The binder, a nanobody, covers a largely helical surface of a PqqD family protein from Lachnospiraceae, along with an adjoining strand and nearby loops. The surface mixes hydrophobic patches with polar and charged side chains. All structures and effects on binding described here come from a computer model, not from measurement.

Target sequence: METCRRVKIAVRRHVMYKRRERPYQKIKNDTRTLVLAGDQKSIIILNETAFVIWETCDGLNLRELVKKILELYKLPEEEYQATIENDCQNILTYLAENGLIKEYH

Starting nanobody: EVKLVESGGGLVQPGGSLRLSCAASGSTSNLSPIGWYRQTPGKQRDLVADIRWLVIKNYGDSVKGRFTISRDNTKNTVYLQMNSLKPEDTAVYYCYGLSVGARDYWGQGTQVTVSS

Here is the predicted structure of the unmutated complex.
Amino acid sequence: METCRRVKIAVRRHVMYKRRERPYQKIKNDTRTLVLAGDQKSIIILNETAFVIWETCDGLNLRELVKKILELYKLPEEEYQATIENDCQNILTYLAENGLIKEYH
Amino acid sequence: EVKLVESGGGLVQPGGSLRLSCAASGSTSNLSPIGWYRQTPGKQRDLVADIRWLVIKNYGDSVKGRFTISRDNTKNTVYLQMNSLKPEDTAVYYCYGLSVGARDYWGQGTQVTVSS
């Protein structure tokens, strides 16, 4: 378990994220955003956290993204880094699966 | 898919305290907001408190200063500490979470009754 987790973390350090432009519309008086997925047929809905990550991730690796999120919300790195990193990893996977970002090296 | 299960409801006297728990069967880190609504018969569900993914807490006006929401990420659990309870706090309390794909998840509800 520990060895598998270390390998996964190391691989993710070299991955960069490219935001894909997609038509979207923020729902009035709501935290949700409607987005046309990469298949250009499906409408997906992003929560506020997923939208912020989608707007912020372009040209960053995971470590840089986490640092930017911590700065954006003025959160102490020592206290929140691991939680934000886990959240970012899960959300970036979802965004990639729906064609809103792609990974590159 | 996330399953939310509330616990901790019950009968309490005015001025008393209760602590509600919402256990998630999956990761809560992607739920934003995650928190609590309450409903009395014949009325809409009202926001009590929620946490944005980044630990930003919001409270309904009627509960500010009396209720505290918190999250224990290691247990995938969100808590609502309710102090200085009033009869008007009587309601069914629902755990609520909005997933990354913006799917609503609701618990089944737990009854809180504040009465002499």

Residues are numbered sequentially along each chain, not by an antibody scheme. Every replacement is in the binder, and each variant is compared with the parent sequence, meaning the best design so far.

Q: Asp104, in CDR3, forms a salt bridge with the target's Arg32. What happens with glutamate in its place?

A: The calculation favors it, and Glu104 joins the parent sequence. The salt bridge remains, and the extra methylene may let the carboxylate reach the arginine more comfortably.

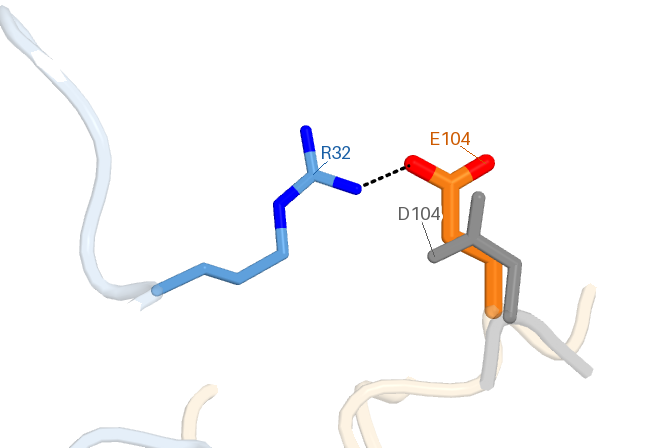
Glutamate in place of Asp104 beside the target's Arg32, with the old side chain gray, the new one orange and target residues blue. In every panel, a dashed line is a polar contact in that particular model; the text follows the consensus of the predictions, so the two can differ.

Q: Ala102, in CDR3, rests against the target's Arg32 and Ile45. How does valine fare there?

A: It is disfavored. The model finds no reliable binding arrangement, perhaps because a branched side chain crowds this spot.

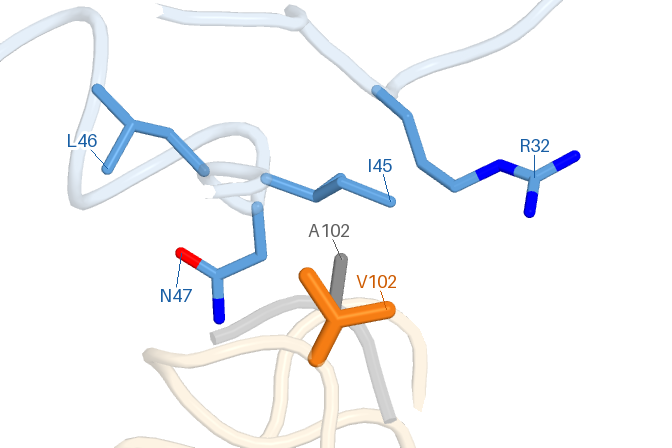
Valine in place of Ala102, with the target's Arg32, Ile45, Leu46 and Asn47.

Q: Val100, in CDR3, contacts the target's Ile91 and Tyr94 and makes a backbone-to-backbone hydrogen bond with its Asn47. What about leucine in place of Val100?

A: The calculation disfavors leucine and cannot place the binder with confidence. A longer side chain may overfill the hydrophobic patch and strain the backbone pairing.

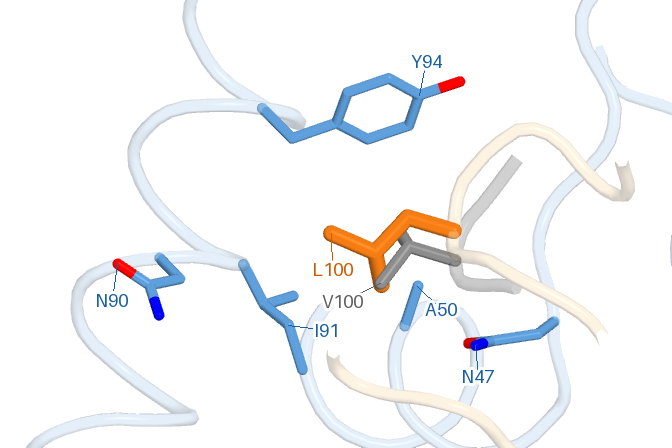
Leucine in place of Val100, with the target's Asn47, Ile91 and Tyr94.

Q: Ser29, in CDR1, hydrogen-bonds to the target's Asp87. What does asparagine do in its place?

A: The prediction hardly moves, so serine stays. Asn29 only grazes the target's Asn90, while the binder's Trp53 gains a hydrogen bond to target Thr49. The serine's bond seems dispensable, or is compensated.

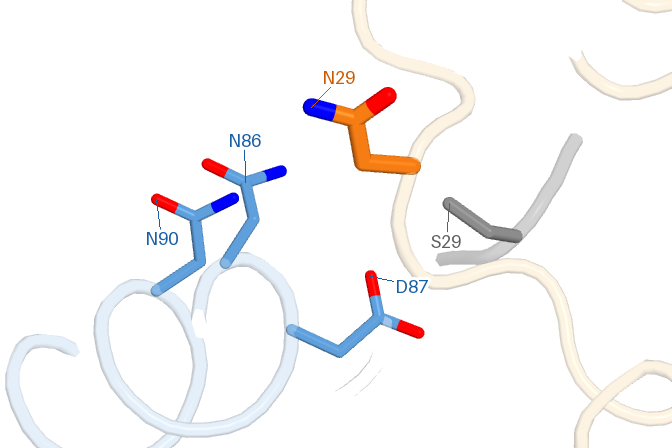
Asparagine in place of Ser29 near the target's Asn86, Asp87 and Asn90, with the old binder laid onto the new pose.

Q: Ser27, in CDR1, brushes the target's Asp87, and Ser99, in CDR3, bonds through its backbone to target Asn47. What follows from glycine in place of Ser27 together with threonine in place of Ser99?

A: The calculation is indifferent, and neither is kept. Gly27 has no lasting contact, while Thr99 retains the backbone hydrogen bond, which needs no particular side chain.

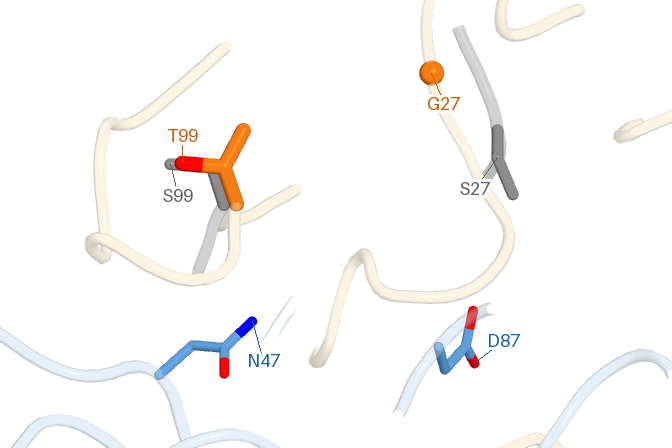
Glycine in place of Ser27 and threonine in place of Ser99, with the target's Asn47 and Asp87.

Q: Gly101, in CDR3, lightly touches the target's Ile45 and Tyr94. How does alanine compare?

A: Alanine is disfavored, and no dependable complex emerges. Such light contacts do not explain this, but the loop may need glycine's backbone freedom or lack room for a methyl group.

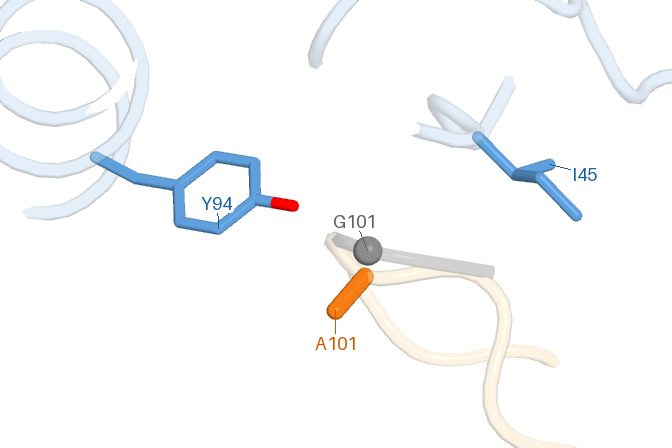
Alanine in place of Gly101, with the target's Ile45 and Tyr94.

Q: Leu54, in CDR2, lies against the target's Thr83 and Ile84. What is the effect of valine in its place?

A: There is little difference, and leucine remains. Val54 contacts the target's Tyr80 instead, and the binder's Arg52 stops packing against target Glu48. One hydrophobic contact apparently substitutes for another.

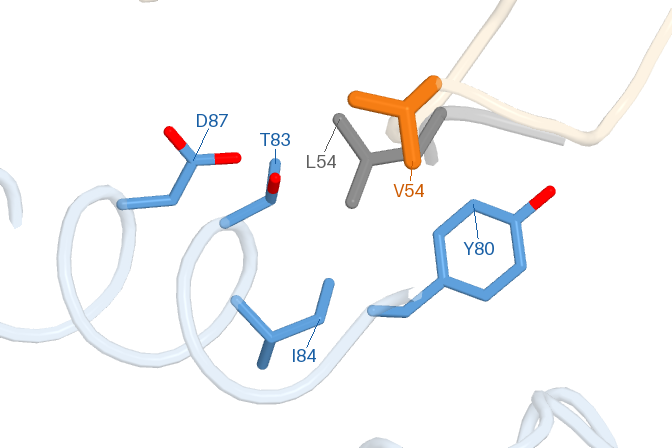
Valine in place of Leu54, with the target's Tyr80, Thr83, Ile84 and Asp87.

Q: What if lysine takes the place of that same Leu54, next to the target's Thr83 and Ile84?

A: It is neither favored nor disfavored, and is not adopted. Lys54 keeps contact with Thr83 and forms a salt bridge with the target's Asp87. That gain may merely offset lost hydrophobic packing at a tolerant position.

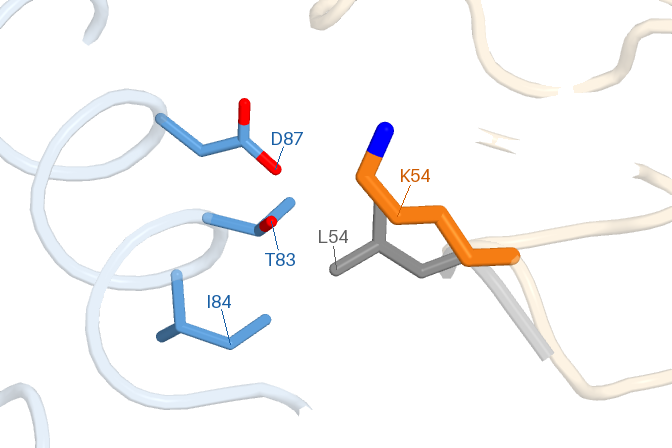
Lysine in place of Leu54, with the target's Thr83, Ile84 and Asp87.

Q: Asn30, in CDR1, makes a backbone hydrogen bond to the target's Asn47. How is phenylalanine received there?

A: The result is about level, so asparagine stays. Phe30 preserves the bond and adds contact with the target's Ile91, without evident benefit. In this parent sequence, the backbone may be what counts.

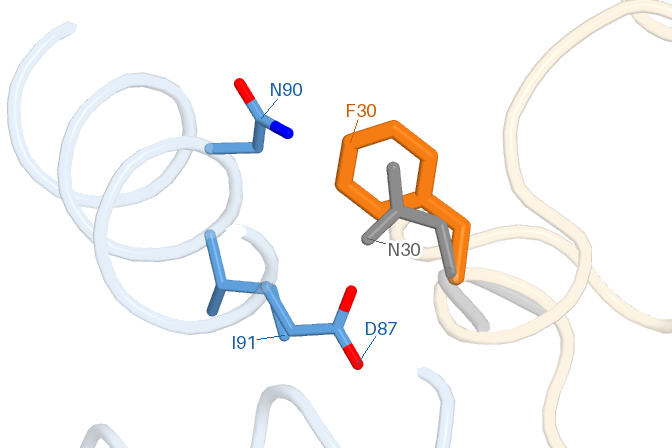
Phenylalanine in place of Asn30, with the target's Asp87, Asn90 and Ile91.

Q: Ser29 hydrogen-bonds to the target's Asp87. Leu98, in CDR3, contacts target Arg32 and Asn47, bonding to the latter through its backbone. What comes of tyrosine in place of Ser29 plus isoleucine in place of Leu98?

A: The pair is disfavored by the calculation, which yields no trustworthy pose. Tyrosine's bulk or isoleucine's branching near the backbone could be responsible, but the two cannot be separated.

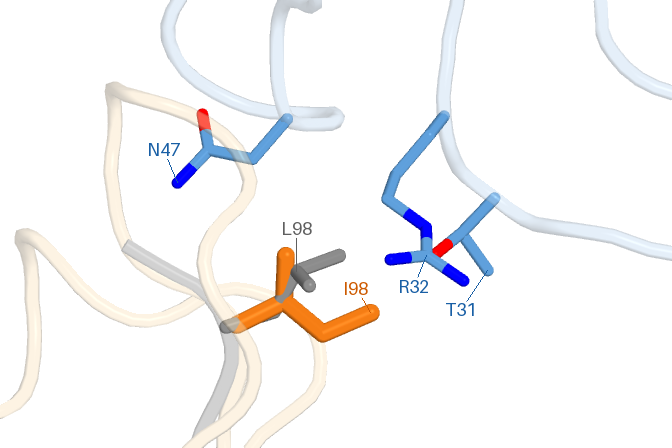
Isoleucine in place of Leu98, with the target's Thr31, Arg32 and Asn47.

Q: Pro33, in CDR1, just reaches the target's Thr31. What happens with arginine in its place?

A: The calculation strongly disfavors it, and the binder's placement becomes uncertain. Proline may hold the loop in shape, or arginine may be too large; the slight original contact offers no explanation.

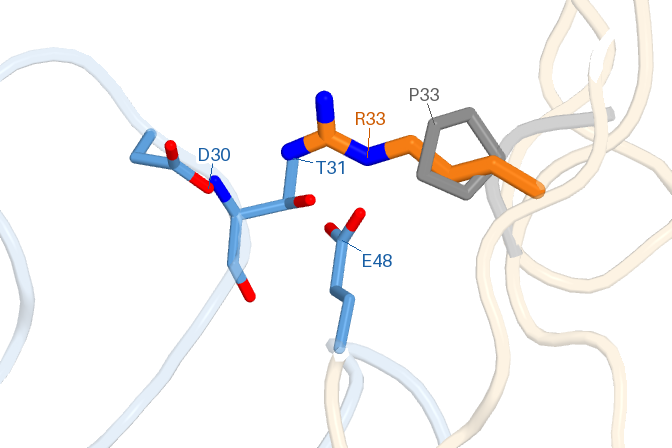
Arginine in place of Pro33 near the target's Asp30, Thr31 and Glu48, with the variant laid onto the earlier design's pose.

Q: In CDR2, Arg52 sits against the target's Glu48, and Ile56 against its Tyr73. How does a variant do with lysine in place of Arg52 and alanine in place of Ile56?

A: It roughly ties with the parent sequence, which stands. Lys52 contacts the target's Thr31 and Glu48, while Ala56 makes no persistent contact. Keeping the positive charge may suffice, and Ile56 may contribute little, though opposing effects could cancel.

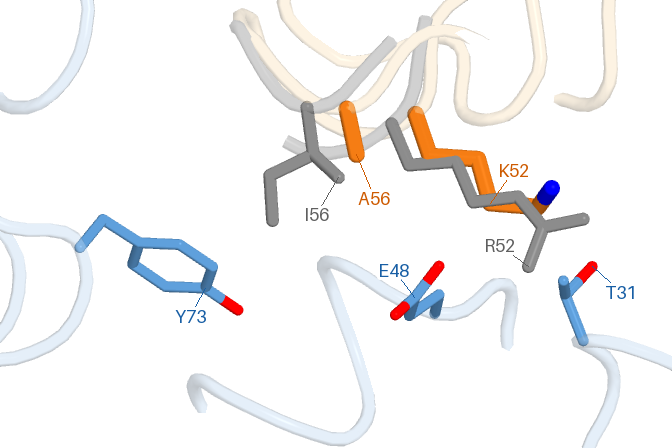
Lysine in place of Arg52 and alanine in place of Ile56, with the target's Thr31, Glu48 and Tyr73.

Q: Ala102 rests against the target's Arg32 and Ile45. What about glycine in its place?

A: Glycine is favored and enters the parent sequence. It only skims the target's Arg32, Ile45 and Asn47. Together with the valine result, this suggests that smallness or flexibility matters more here than side-chain packing.

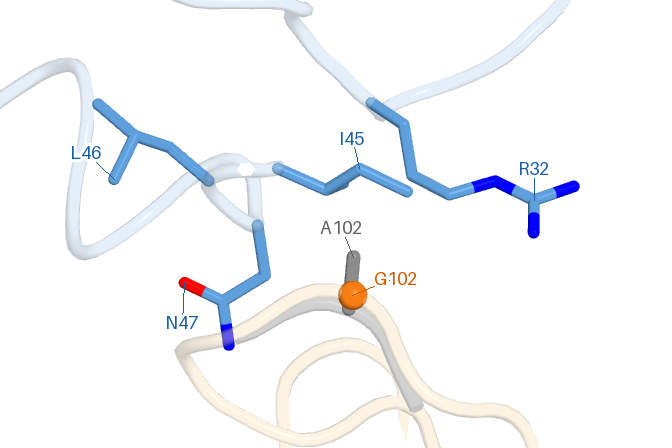
Glycine in place of Ala102, with the target's Arg32, Ile45, Leu46 and Asn47.

Q: In CDR1, Leu31 grazes the target's Asn47, and Ser32 hydrogen-bonds to its Thr49. What results from isoleucine in place of Leu31 with asparagine in place of Ser32?

A: The calculation strongly favors the pair, and both are carried forward. Ile31 has no consistent target contact, and Asn32 keeps the bond to Thr49. The binder's Asn30 trades its backbone bond for side-chain hydrogen bonds to target Asn47 and Thr49, and also packs against Thr49. The binder's Leu98 lets go of Asn47. A reseated CDR1 may explain the gain, though neither replacement can be credited alone.

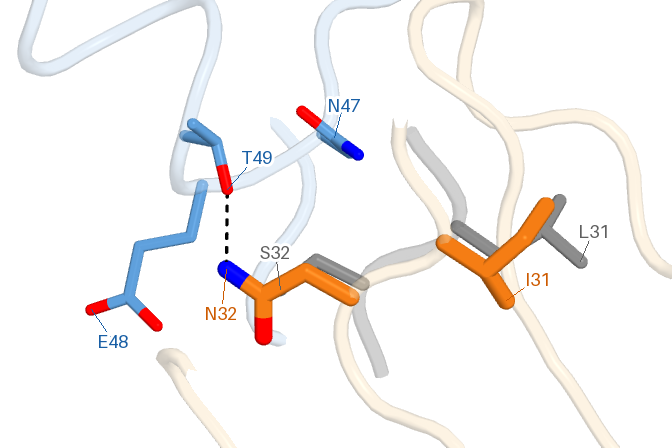
Isoleucine in place of Leu31 and asparagine in place of Ser32, with the target's Asn47, Glu48 and Thr49.

Q: Ser99 bonds through its backbone to the target's Asn47. How does glycine fare there?

A: The calculation shows no real preference, so serine is retained. Gly99 keeps the bond, again suggesting that the side chain matters little. The binder's Asn30 and Leu98 return to their earlier contacts with Asn47 at no apparent cost, so those contacts alone may not explain the preceding gain.

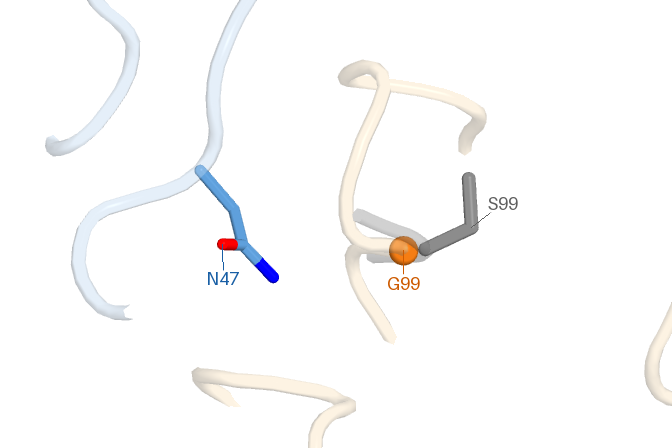
Glycine in place of Ser99, with the target's Asn47.

Q: Arg52 now forms a salt bridge with the target's Glu48. What does tyrosine do in its place?

A: It is heavily disfavored. Tyr52 hydrogen-bonds to Glu48 and packs against it and target Thr49, but cannot form a salt bridge. The binder's Trp53 gains contacts, while its Asn30 loses bonds to target Asn47 and Asp87. Since lysine was tolerated in an earlier pair, positive charge probably matters, though the ring may also displace neighbors.

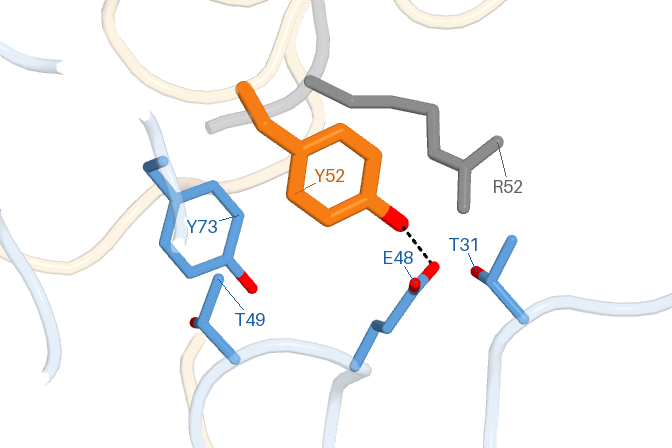
Tyrosine in place of Arg52, with the target's Thr31, Glu48, Thr49 and Tyr73.

Q: Val55, in CDR2, nestles against the target's Leu75 and Tyr80. How does leucine compare?

A: The calculation disfavors it by a wide margin. Leu55 keeps only a faint touch on Tyr80, the binder's Trp53 finds new contacts, and its Asn30 loses side-chain bonds to target Asn47 and Thr49. The longer side chain seems to fit poorly and shift the binder.

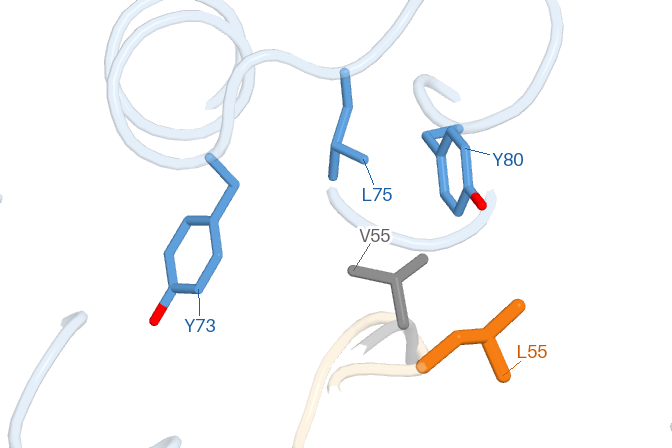
Leucine in place of Val55, with the target's Tyr73, Leu75 and Tyr80.

Q: Leu98 now packs against the target's Arg32. What is the effect of alanine in its place?

A: Alanine is disfavored. It makes a backbone hydrogen bond to target Asn47 but loses the packing, and the binder's Glu104 comes close to the like-charged target Asp30. Lost packing and repulsion may both contribute.

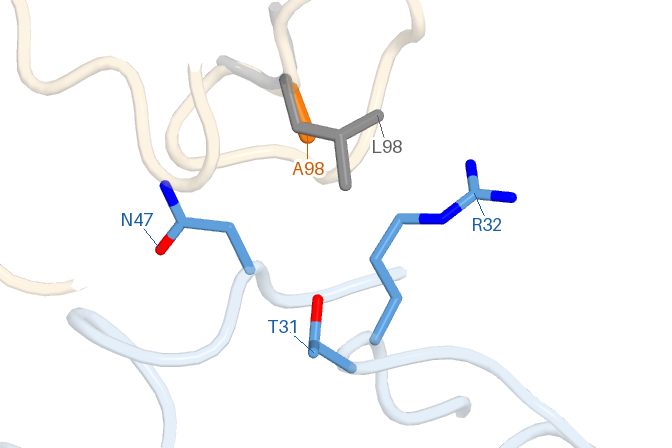
Alanine in place of Leu98, with the target's Thr31, Arg32 and Asn47.

Q: Asn30 now hydrogen-bonds to the target's Asn47, Thr49 and Asp87, and packs against its Thr49, Asp87 and Ile91. What happens with leucine in its place?

A: Leucine is strongly disfavored. It contacts target Asp87, Asn90 and Ile91 and, like the binder's Leu98, bonds to Asn47 through its backbone, but the side-chain hydrogen bonds vanish. Phenylalanine was tolerated before CDR1 changed, so the amide probably became valuable only in its new setting.

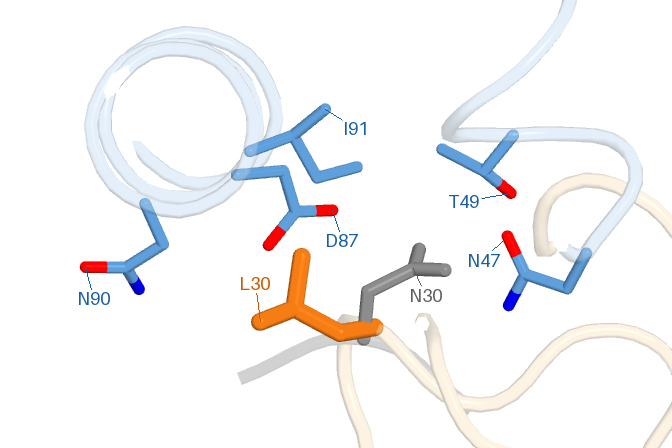
Leucine in place of Asn30, with the target's Asn47, Thr49, Asp87, Asn90 and Ile91.

The best design overall carries Ile31, Asn32, Gly102 and Glu104. The calculation strongly favors it over the starting nanobody and models its interface with confidence.

Final sequence: EVKLVESGGGLVQPGGSLRLSCAASGSTSNINPIGWYRQTPGKQRDLVADIRWLVIKNYGDSVKGRFTISRDNTKNTVYLQMNSLKPEDTAVYYCYGLSVGGREYWGQGTQVTVSS

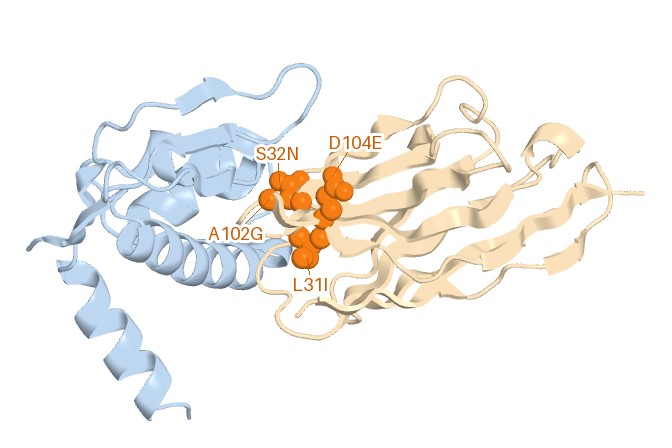
The final complex, with the target pale blue, the binder pale orange and side chains that differ from the start as orange spheres.

Against this target, the predictions favor a compact CDR3. The binder's Ser99 and Val100 bond through their backbones to target Asn47, and Val100 covers target Ile91 and Tyr94. Glycine is preferred at binder positions 101 and 102, while Leu98 and Glu104 meet the target's Arg32 with packing and negative charge.

In CDR1, they favor Ile31 and Asn32 together, Pro33, and Asn30 bonding to the target's Asn47, Thr49 and Asp87. In CDR2, they favor a positive side chain at 52 facing target Glu48, and valine at 55 against target Leu75 and Tyr80. The binder's Trp53 and framework Asn73 also make contacts but are untested, while its positions 54 and 99 accept some variety.

The predictions argue against enlarging binder positions 55, 100, 101 or 102, shrinking Leu98, and putting arginine at 33, tyrosine at 52 or leucine at 30 in the final CDR1.